A minibinder against UPF0340 protein SUBVAR_06114

A histidine on a helix marked the binding site of UPF0340 protein SUBVAR_06114, from Bacillota, alongside a threonine and a patch of alanines. A 65-residue minibinder met this surface mainly through its first and third helices. All structures and binding outcomes here were computed, not measured.

Target sequence: MELSELTAQARRATEELLEAAHLETGDIFVVGCSSSEITGGRIGHHSSMEAAAAVLAGVLPPLQEQGVYLAAQCCEHLNRAIVLEREVAKTYGYQIVAAIPQPHAGGSWATNCWHTFQDPVLVEEVQAAAGMDIGGTLIGMHLRRVAVPVRLSIDHIGQAILLCARTRPPFIGGARAVYSEEEPR

Starting binder, the first lead: SKEERERERKERYIEQTVVQGRALGASDEEVRKAKKTAETMSEKDAREYMRKFLAAYQAKLKLKR

A model of the two together, with the target as the first chain:
Amino acid sequence: MELSELTAQARRATEELLEAAHLETGDIFVVGCSSSEITGGRIGHHSSMEAAAAVLAGVLPPLQEQGVYLAAQCCEHLNRAIVLEREVAKTYGYQIVAAIPQPHAGGSWATNCWHTFQDPVLVEEVQAAAGMDIGGTLIGMHLRRVAVPVRLSIDHIGQAILLCARTRPPFIGGARAVYSEEEPR
Amino acid sequence: SKEERERERKERYIEQTVVQGRALGASDEEVRKAKKTAETMSEKDAREYMRKFLAAYQAKLKLKR
Repeated sequence: MELSELTAQARRATEELLEAAHLETGDIFVVGCSSSEITGGRIGHHSSMEAAAAVLAGVLPPLQEQGVYLAAQCCEHLNRAIVLEREVAKTYGYQIVAAIPQPHAGGSWATNCWHTFQDPVLVEEVQAAAGMDIGGTLIGMHLRRVAVPVRLSIDHIGQAILLCARTRPPFIGGARAVYSEEEPR
Repeated sequence: SKEERERERKERYIEQTVVQGRALGASDEEVRKAKKTAETMSEKDAREYMRKFLAAYQAKLKLKR
């Protein structure tokens, strides 16, 4: 698959999820991305870094247009920690942790984001408002409750399985709980 | 040094955005010219320059969709 096709798929997926999730300016959008799953575990015409860069080229612009912050998940070698802009970590009050993602420890996706972000840092976890899992990267630990699956028009980025989620507030209970305001007439 | 760290960050950013530009449909000649121009700038100016470069190709990709 050509890099431009990966970019188009990633952009389309991001745009569709943003439409479904009704995010607000300042929300966090988490993406986990396995470059090896995108290529089917084999590097054909493009490197893992090139595949990740193509995905990022599709993901980042729609998020920026809506003022939504990208949170990029590392691989398990860095405990699936999150690459985030320092200003976002500061705004949300996340503790910054020490490490710098590398292709072999953090992964190509996180490394690409690290190199692209203005002032990148790592944090251990976030509570993202929505997210995309590209290749079975298990983003659930970084979604705020309650994660709600979203089916898009596409279900793969390259060969990688695409899973998407929006979130909703958890219900709190009790016999008198009300979950919507009075309906207008 | 501070200057070396700034230069390294700038070089990494330019290299990443060159790859992103190719993925968006920029030709090898177009990305080479953009890289050469950005390399003459401060990190701050290079980032703004490359962001505008990518935006032009993002608009072209949108029209093809």

1. The first round put threonine in place of the binder's Val19 and lysine in place of Arg47. Of the two designs, the starting one was the better predicted binder, and it was retained. Val19, on the first helix, had rested against target Glu50 and Ala53, while Arg47, on the third, had hydrogen-bonded to the target backbone at Thr116 and Phe117. The variant could not be placed reliably, so its contacts offered no explanation.

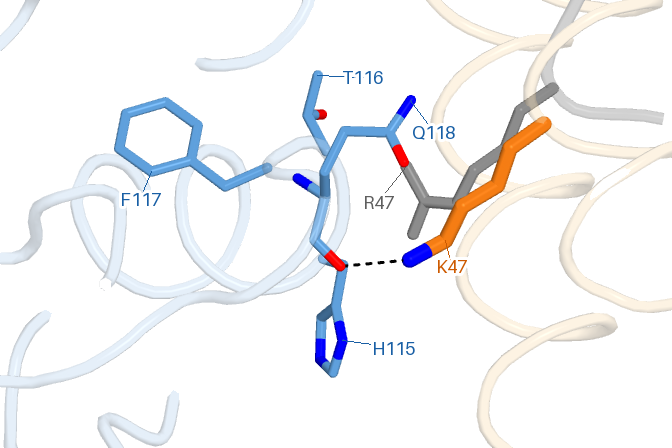
Lysine (orange, new) in place of Arg47 (gray, old), with target residues His115 to Gln118 in blue. The close-ups each come from a single predicted structure, whose polar contacts are dashed; the text counts only contacts that most of the models share.

2. Isoleucine in place of Gln16, with lysine in place of Arg47, was predicted to benefit binding. On the first helix, Ile16 gave up a hydrogen bond to target Asn112, kept the packing against Asn112 and His115, and reached Met49. Lys47 only grazed target Phe117 and Gln118. Added nonpolar contact may have outweighed the lost hydrogen bonds, though neither mutation was tested alone. Both were carried forward.

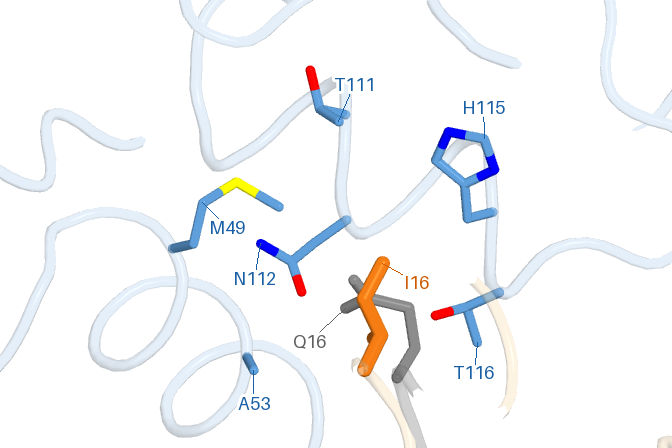
Isoleucine in place of Gln16, with target Met49, Asn112 and His115.

3. Threonine in place of Val19 and valine in place of Leu61 likely made a poorer binder than the current lead, and both were dropped. Thr19 still met target Glu50 and Ala53. On the third helix, the shorter Val61 scarcely reached target Arg11, against which leucine had packed, and binder Tyr13 lost contact with target Thr116. Looser packing was a plausible cause.

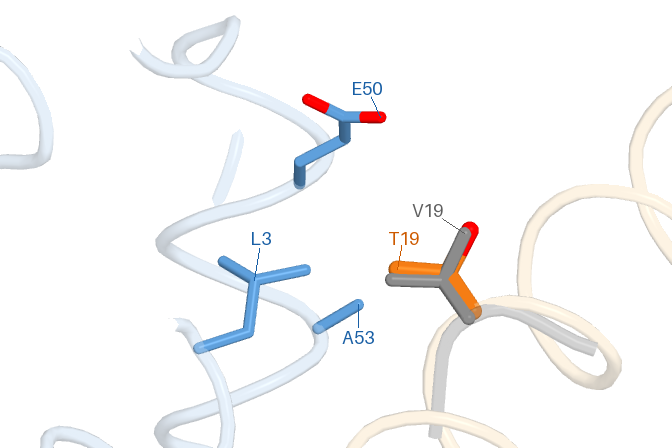
Threonine in place of Val19, with target Leu3, Glu50 and Ala53.

4. Modelled with the target, the variant with arginine in place of Val19 seemed a far weaker binder, and it was discarded. No dependable complex emerged. Although target Glu50 offered an opposite charge, the spot beside Ala53 probably suited a compact side chain better than a long one.

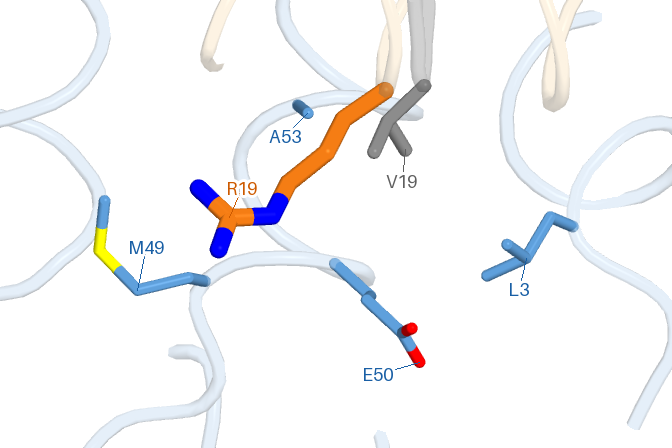
Arginine in place of Val19, with target Met49, Glu50 and Ala53.

5. Glutamate in place of both Leu61 and Arg65 left the binder weaker in prediction, so the current lead stood. Leu61 had lain against target Arg11, and the terminal Arg65 had formed a salt bridge with target Glu15. Neither glutamate found a lasting partner, and binder Ile16 lost target Met49. Reversing the charge at position 65 may have turned attraction into repulsion.

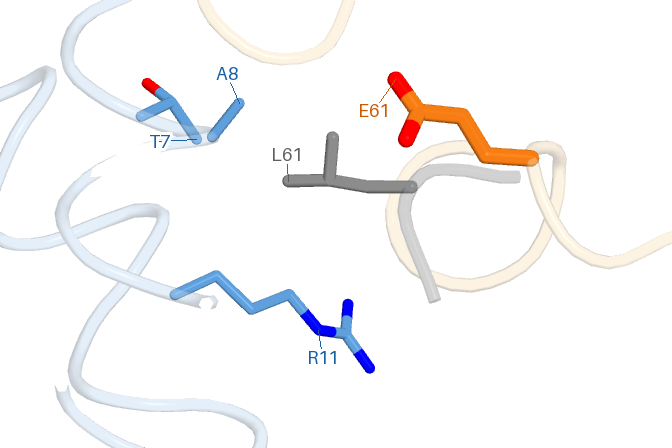
Glutamate in place of Leu61, with target Thr7, Ala8 and Arg11.

6. Between the current lead and a variant with tryptophan in place of Ile16 and glutamine in place of Lys62, the lead was by far the better predicted binder and was kept. Ile16 had fitted among target Met49, Asn112 and His115, and Lys62, on the third helix, had paired with target Glu65. The variant's position was uncertain. The bulky indole, the missing charge or both could have been responsible.

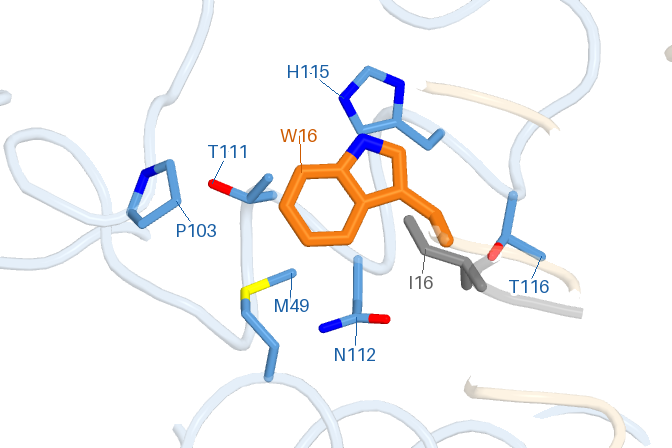
Tryptophan in place of Ile16, with target Met49, Asn112 and His115.

7. Alanine in place of Tyr13 improved computed binding and was adopted. The tyrosine, on the first helix, had leaned on target Thr116, whereas alanine met His115. Binder Lys47 also gained a hydrogen bond to the backbone of target Phe117. Removing the ring perhaps let both helices settle more closely against this stretch.

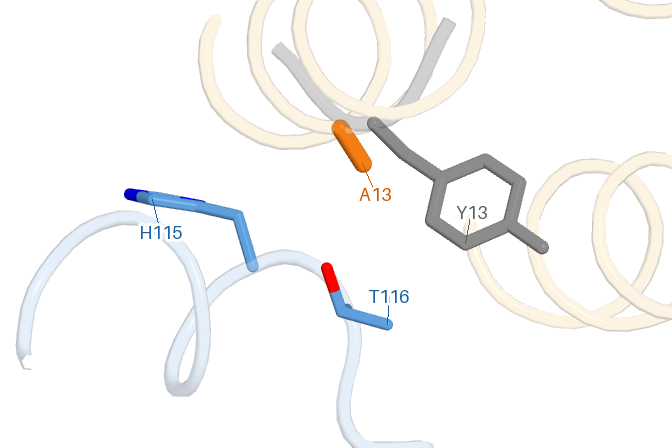
Alanine in place of Tyr13, with target His115 and Thr116.

8. Serine in place of Arg12 and leucine in place of Gln20, both on the first helix, gave what was predicted to be a much poorer binder, and neither was kept. Arg12 had lain along target His115. Gln20 had covered target Ala53, Leu56 and Ala57 while hydrogen-bonding to Thr116. Serine's short reach and leucine's lack of a polar tip were possible causes, but the modelled complex was too uncertain to tell.

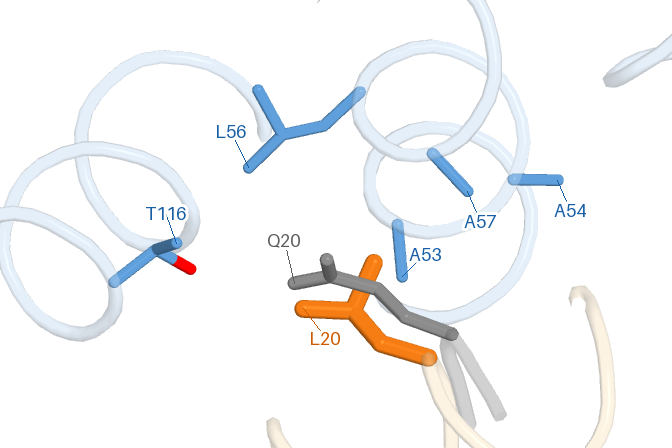
Leucine in place of Gln20, with target Ala53, Leu56, Ala57 and Thr116.

9. Tyrosine in place of Ala23 and valine in place of Leu24 left expected binding far weaker, and the current lead remained. On the first helix, Ala23 had nestled against target Leu3 and Ala54, and Leu24 against target Ala57. The variant found no convincing fit. Tyrosine may have crowded a close junction, while valine is shorter than leucine and less suited to a helix.

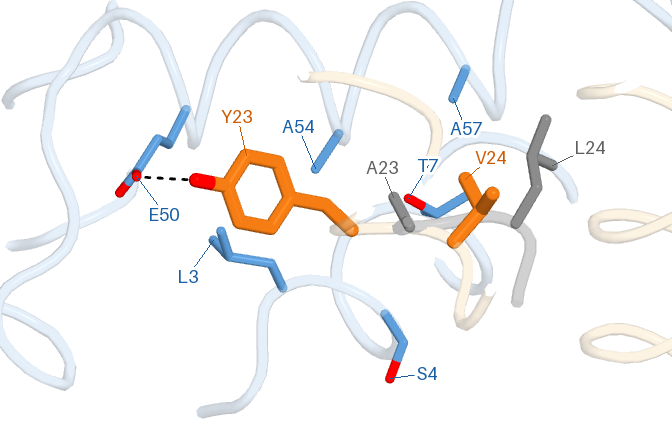
Tyrosine in place of Ala23 and valine in place of Leu24, with target Leu3, Ala54 and Ala57.

10. Threonine in place of Val19 came with alanine in place of Leu63, and neither this variant nor the current lead was clearly the better predicted binder. Thr19 preserved valine's contacts with target Glu50 and Ala53. On the third helix, Ala63 gave up leucine's packing against target Ala8 and Arg11, which suggested that this contact was dispensable. The lead was unchanged.

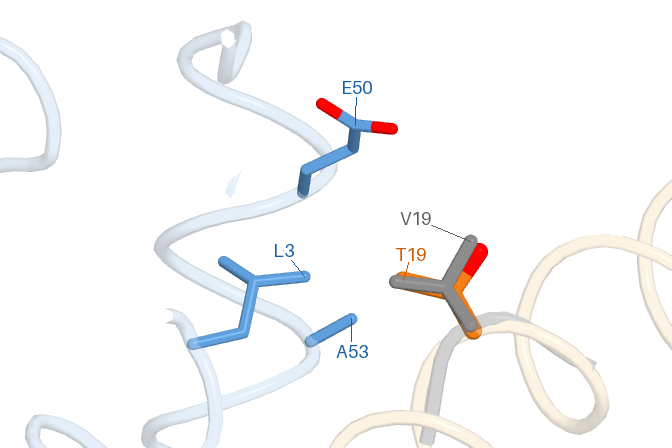
Threonine in place of Val19, beside target Leu3, Glu50 and Ala53.

11. For predicted binding, methionine in place of Arg12 with threonine in place of Val19 was beneficial, and both entered the current lead. Met12 touched target His115 as arginine had, and Thr19 touched target Glu50 and Ala53 as valine had, so the contacts did not explain the gain. An uncharged, flexible chain may have suited the histidine ring, but methionine's effect was not isolated.

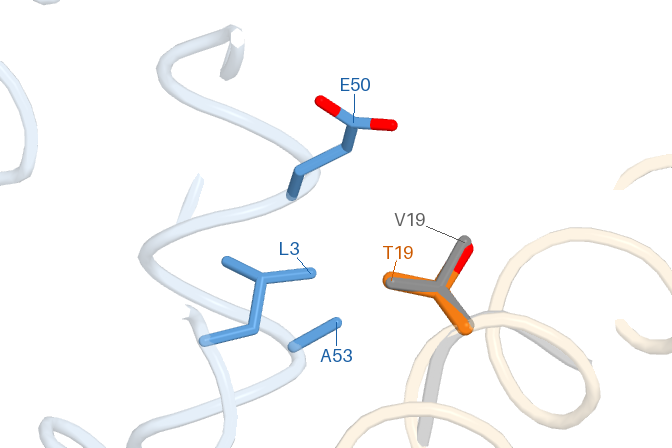
Threonine in place of Val19, shown with target Leu3, Glu50 and Ala53.

12. Arginine in place of both Met12 and Lys47 likely made a far poorer binder than the current lead, and was rejected. Arg12 still met target His115. Arg47 hydrogen-bonded to the target backbone at His115 as well as Phe117, but lacked lysine's packing against Gln118. Elsewhere, binder Ala13 lost target His115, and binder Gln58 lost a backbone hydrogen bond with target Arg11. One extra local bond may have come at the expense of the wider fit.

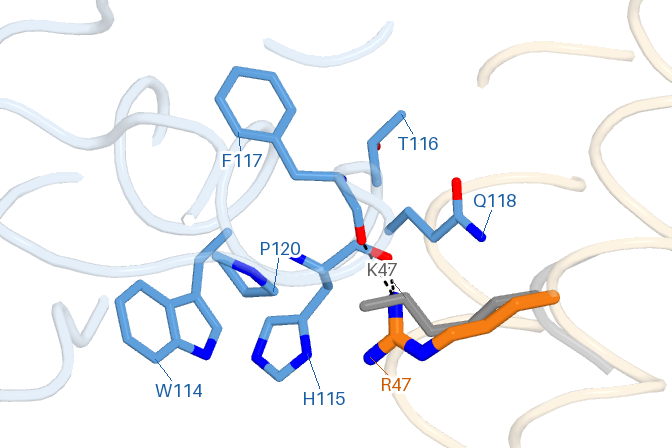
Arginine in place of Lys47, with target His115, Phe117 and Gln118.

13. In the modelled complex, asparagine in place of Gln58 seemed to make no difference to binding, and glutamine stayed. The shorter amide, on the third helix, kept contact with target Pro61 but lost the backbone hydrogen bond with target Arg11. That bond apparently contributed little by itself.

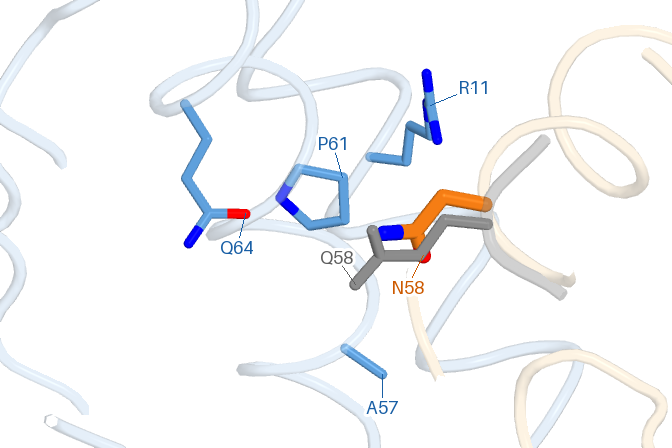
Asparagine in place of Gln58, with target Arg11 and Pro61.

14. Tyrosine in place of Arg9 and methionine in place of Lys47 left a weaker predicted binder, which was set aside. On the first helix, Arg9 had only brushed target His115, whereas Tyr9 packed against it and Trp114 and hydrogen-bonded to the latter. Met47, however, lost the bond to the backbone of target Phe117, and binder Arg51 took over the contact with target Gln118. Binder Gln58 also lost its bond with target Arg11. The new aromatic contacts may not have repaid the loss of a hydrogen-bond donor at position 47.

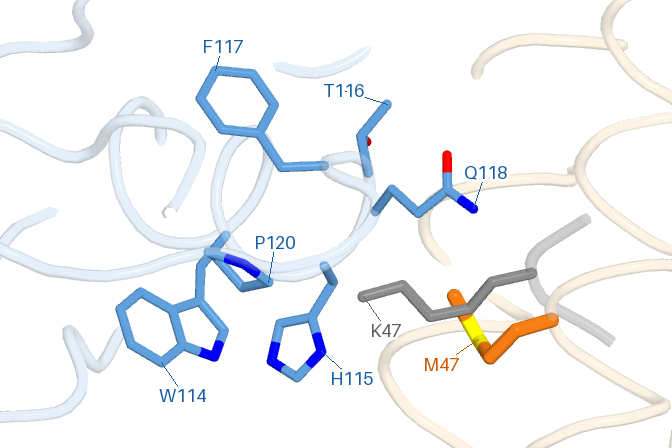
Methionine in place of Lys47, with target His115, Phe117 and Gln118.

15. Against a variant with threonine in place of Ile16 and methionine in place of Gln20, the current lead was much the better computed binder and was retained. Thr16 touched only target Asn112, losing Met49 and His115. Met20 kept the packing against target Ala53, Leu56 and Ala57 but not the hydrogen bond to Thr116. Binder Ala13 also lost target His115, and binder Gln58 its bond with target Arg11. Either mutation could have loosened the fit.

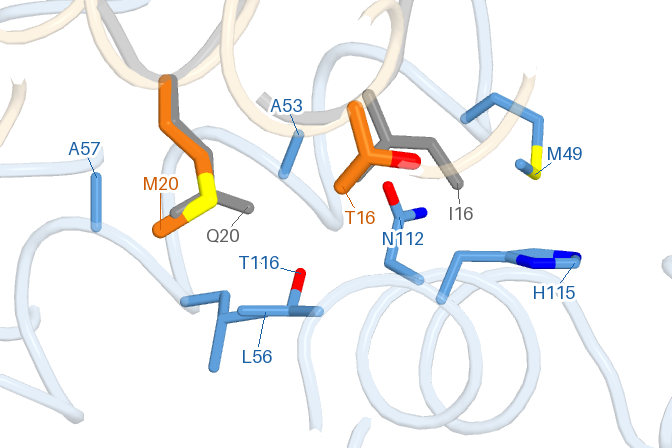
Threonine in place of Ile16 and methionine in place of Gln20, with target Met49, Ala53, Asn112, His115 and Thr116.

The best design came from round 11 and was predicted to bind far better than the start, with a confidently modelled interface. It carried the new residues Met12, Ala13, Ile16, Thr19 and Lys47.

Final sequence: SKEERERERKEMAIEITVTQGRALGASDEEVRKAKKTAETMSEKDAKEYMRKFLAAYQAKLKLKR

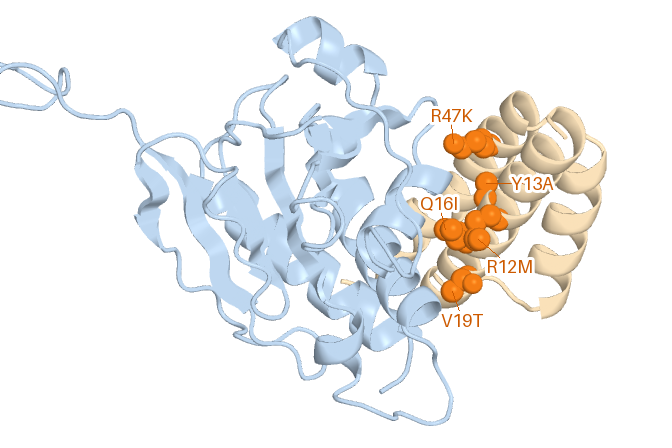
The final complex, with the target in pale blue, the binder in pale orange and the side chains that differed from the start as orange spheres.

The predictions favored a first helix that surrounded target His115 with nonpolar side chains: methionine at binder position 12, a small alanine at 13 and a medium-sized isoleucine at 16. Facing the target's alanine patch, they favored compact threonine or valine at 19, alanine at 23, leucine at 24, and a glutamine at 20 that could both pack and hydrogen-bond to target Thr116. Further along the binder, they favored Lys47 donating a bond to the target backbone, leucine at 61, either amide at 58, and positive charges at 62 and 65 opposite target Glu65 and Glu15.

They disfavored arginine at 19 and designs with bulky rings at 13, 16 or 23, no hydrogen-bonding side chain at 20 or 47, arginine restored at both 12 and 47, or glutamates at 61 and 65. Only positions 13, 19 and 58 were mutated singly, so the other preferences remained inferences from paired mutations.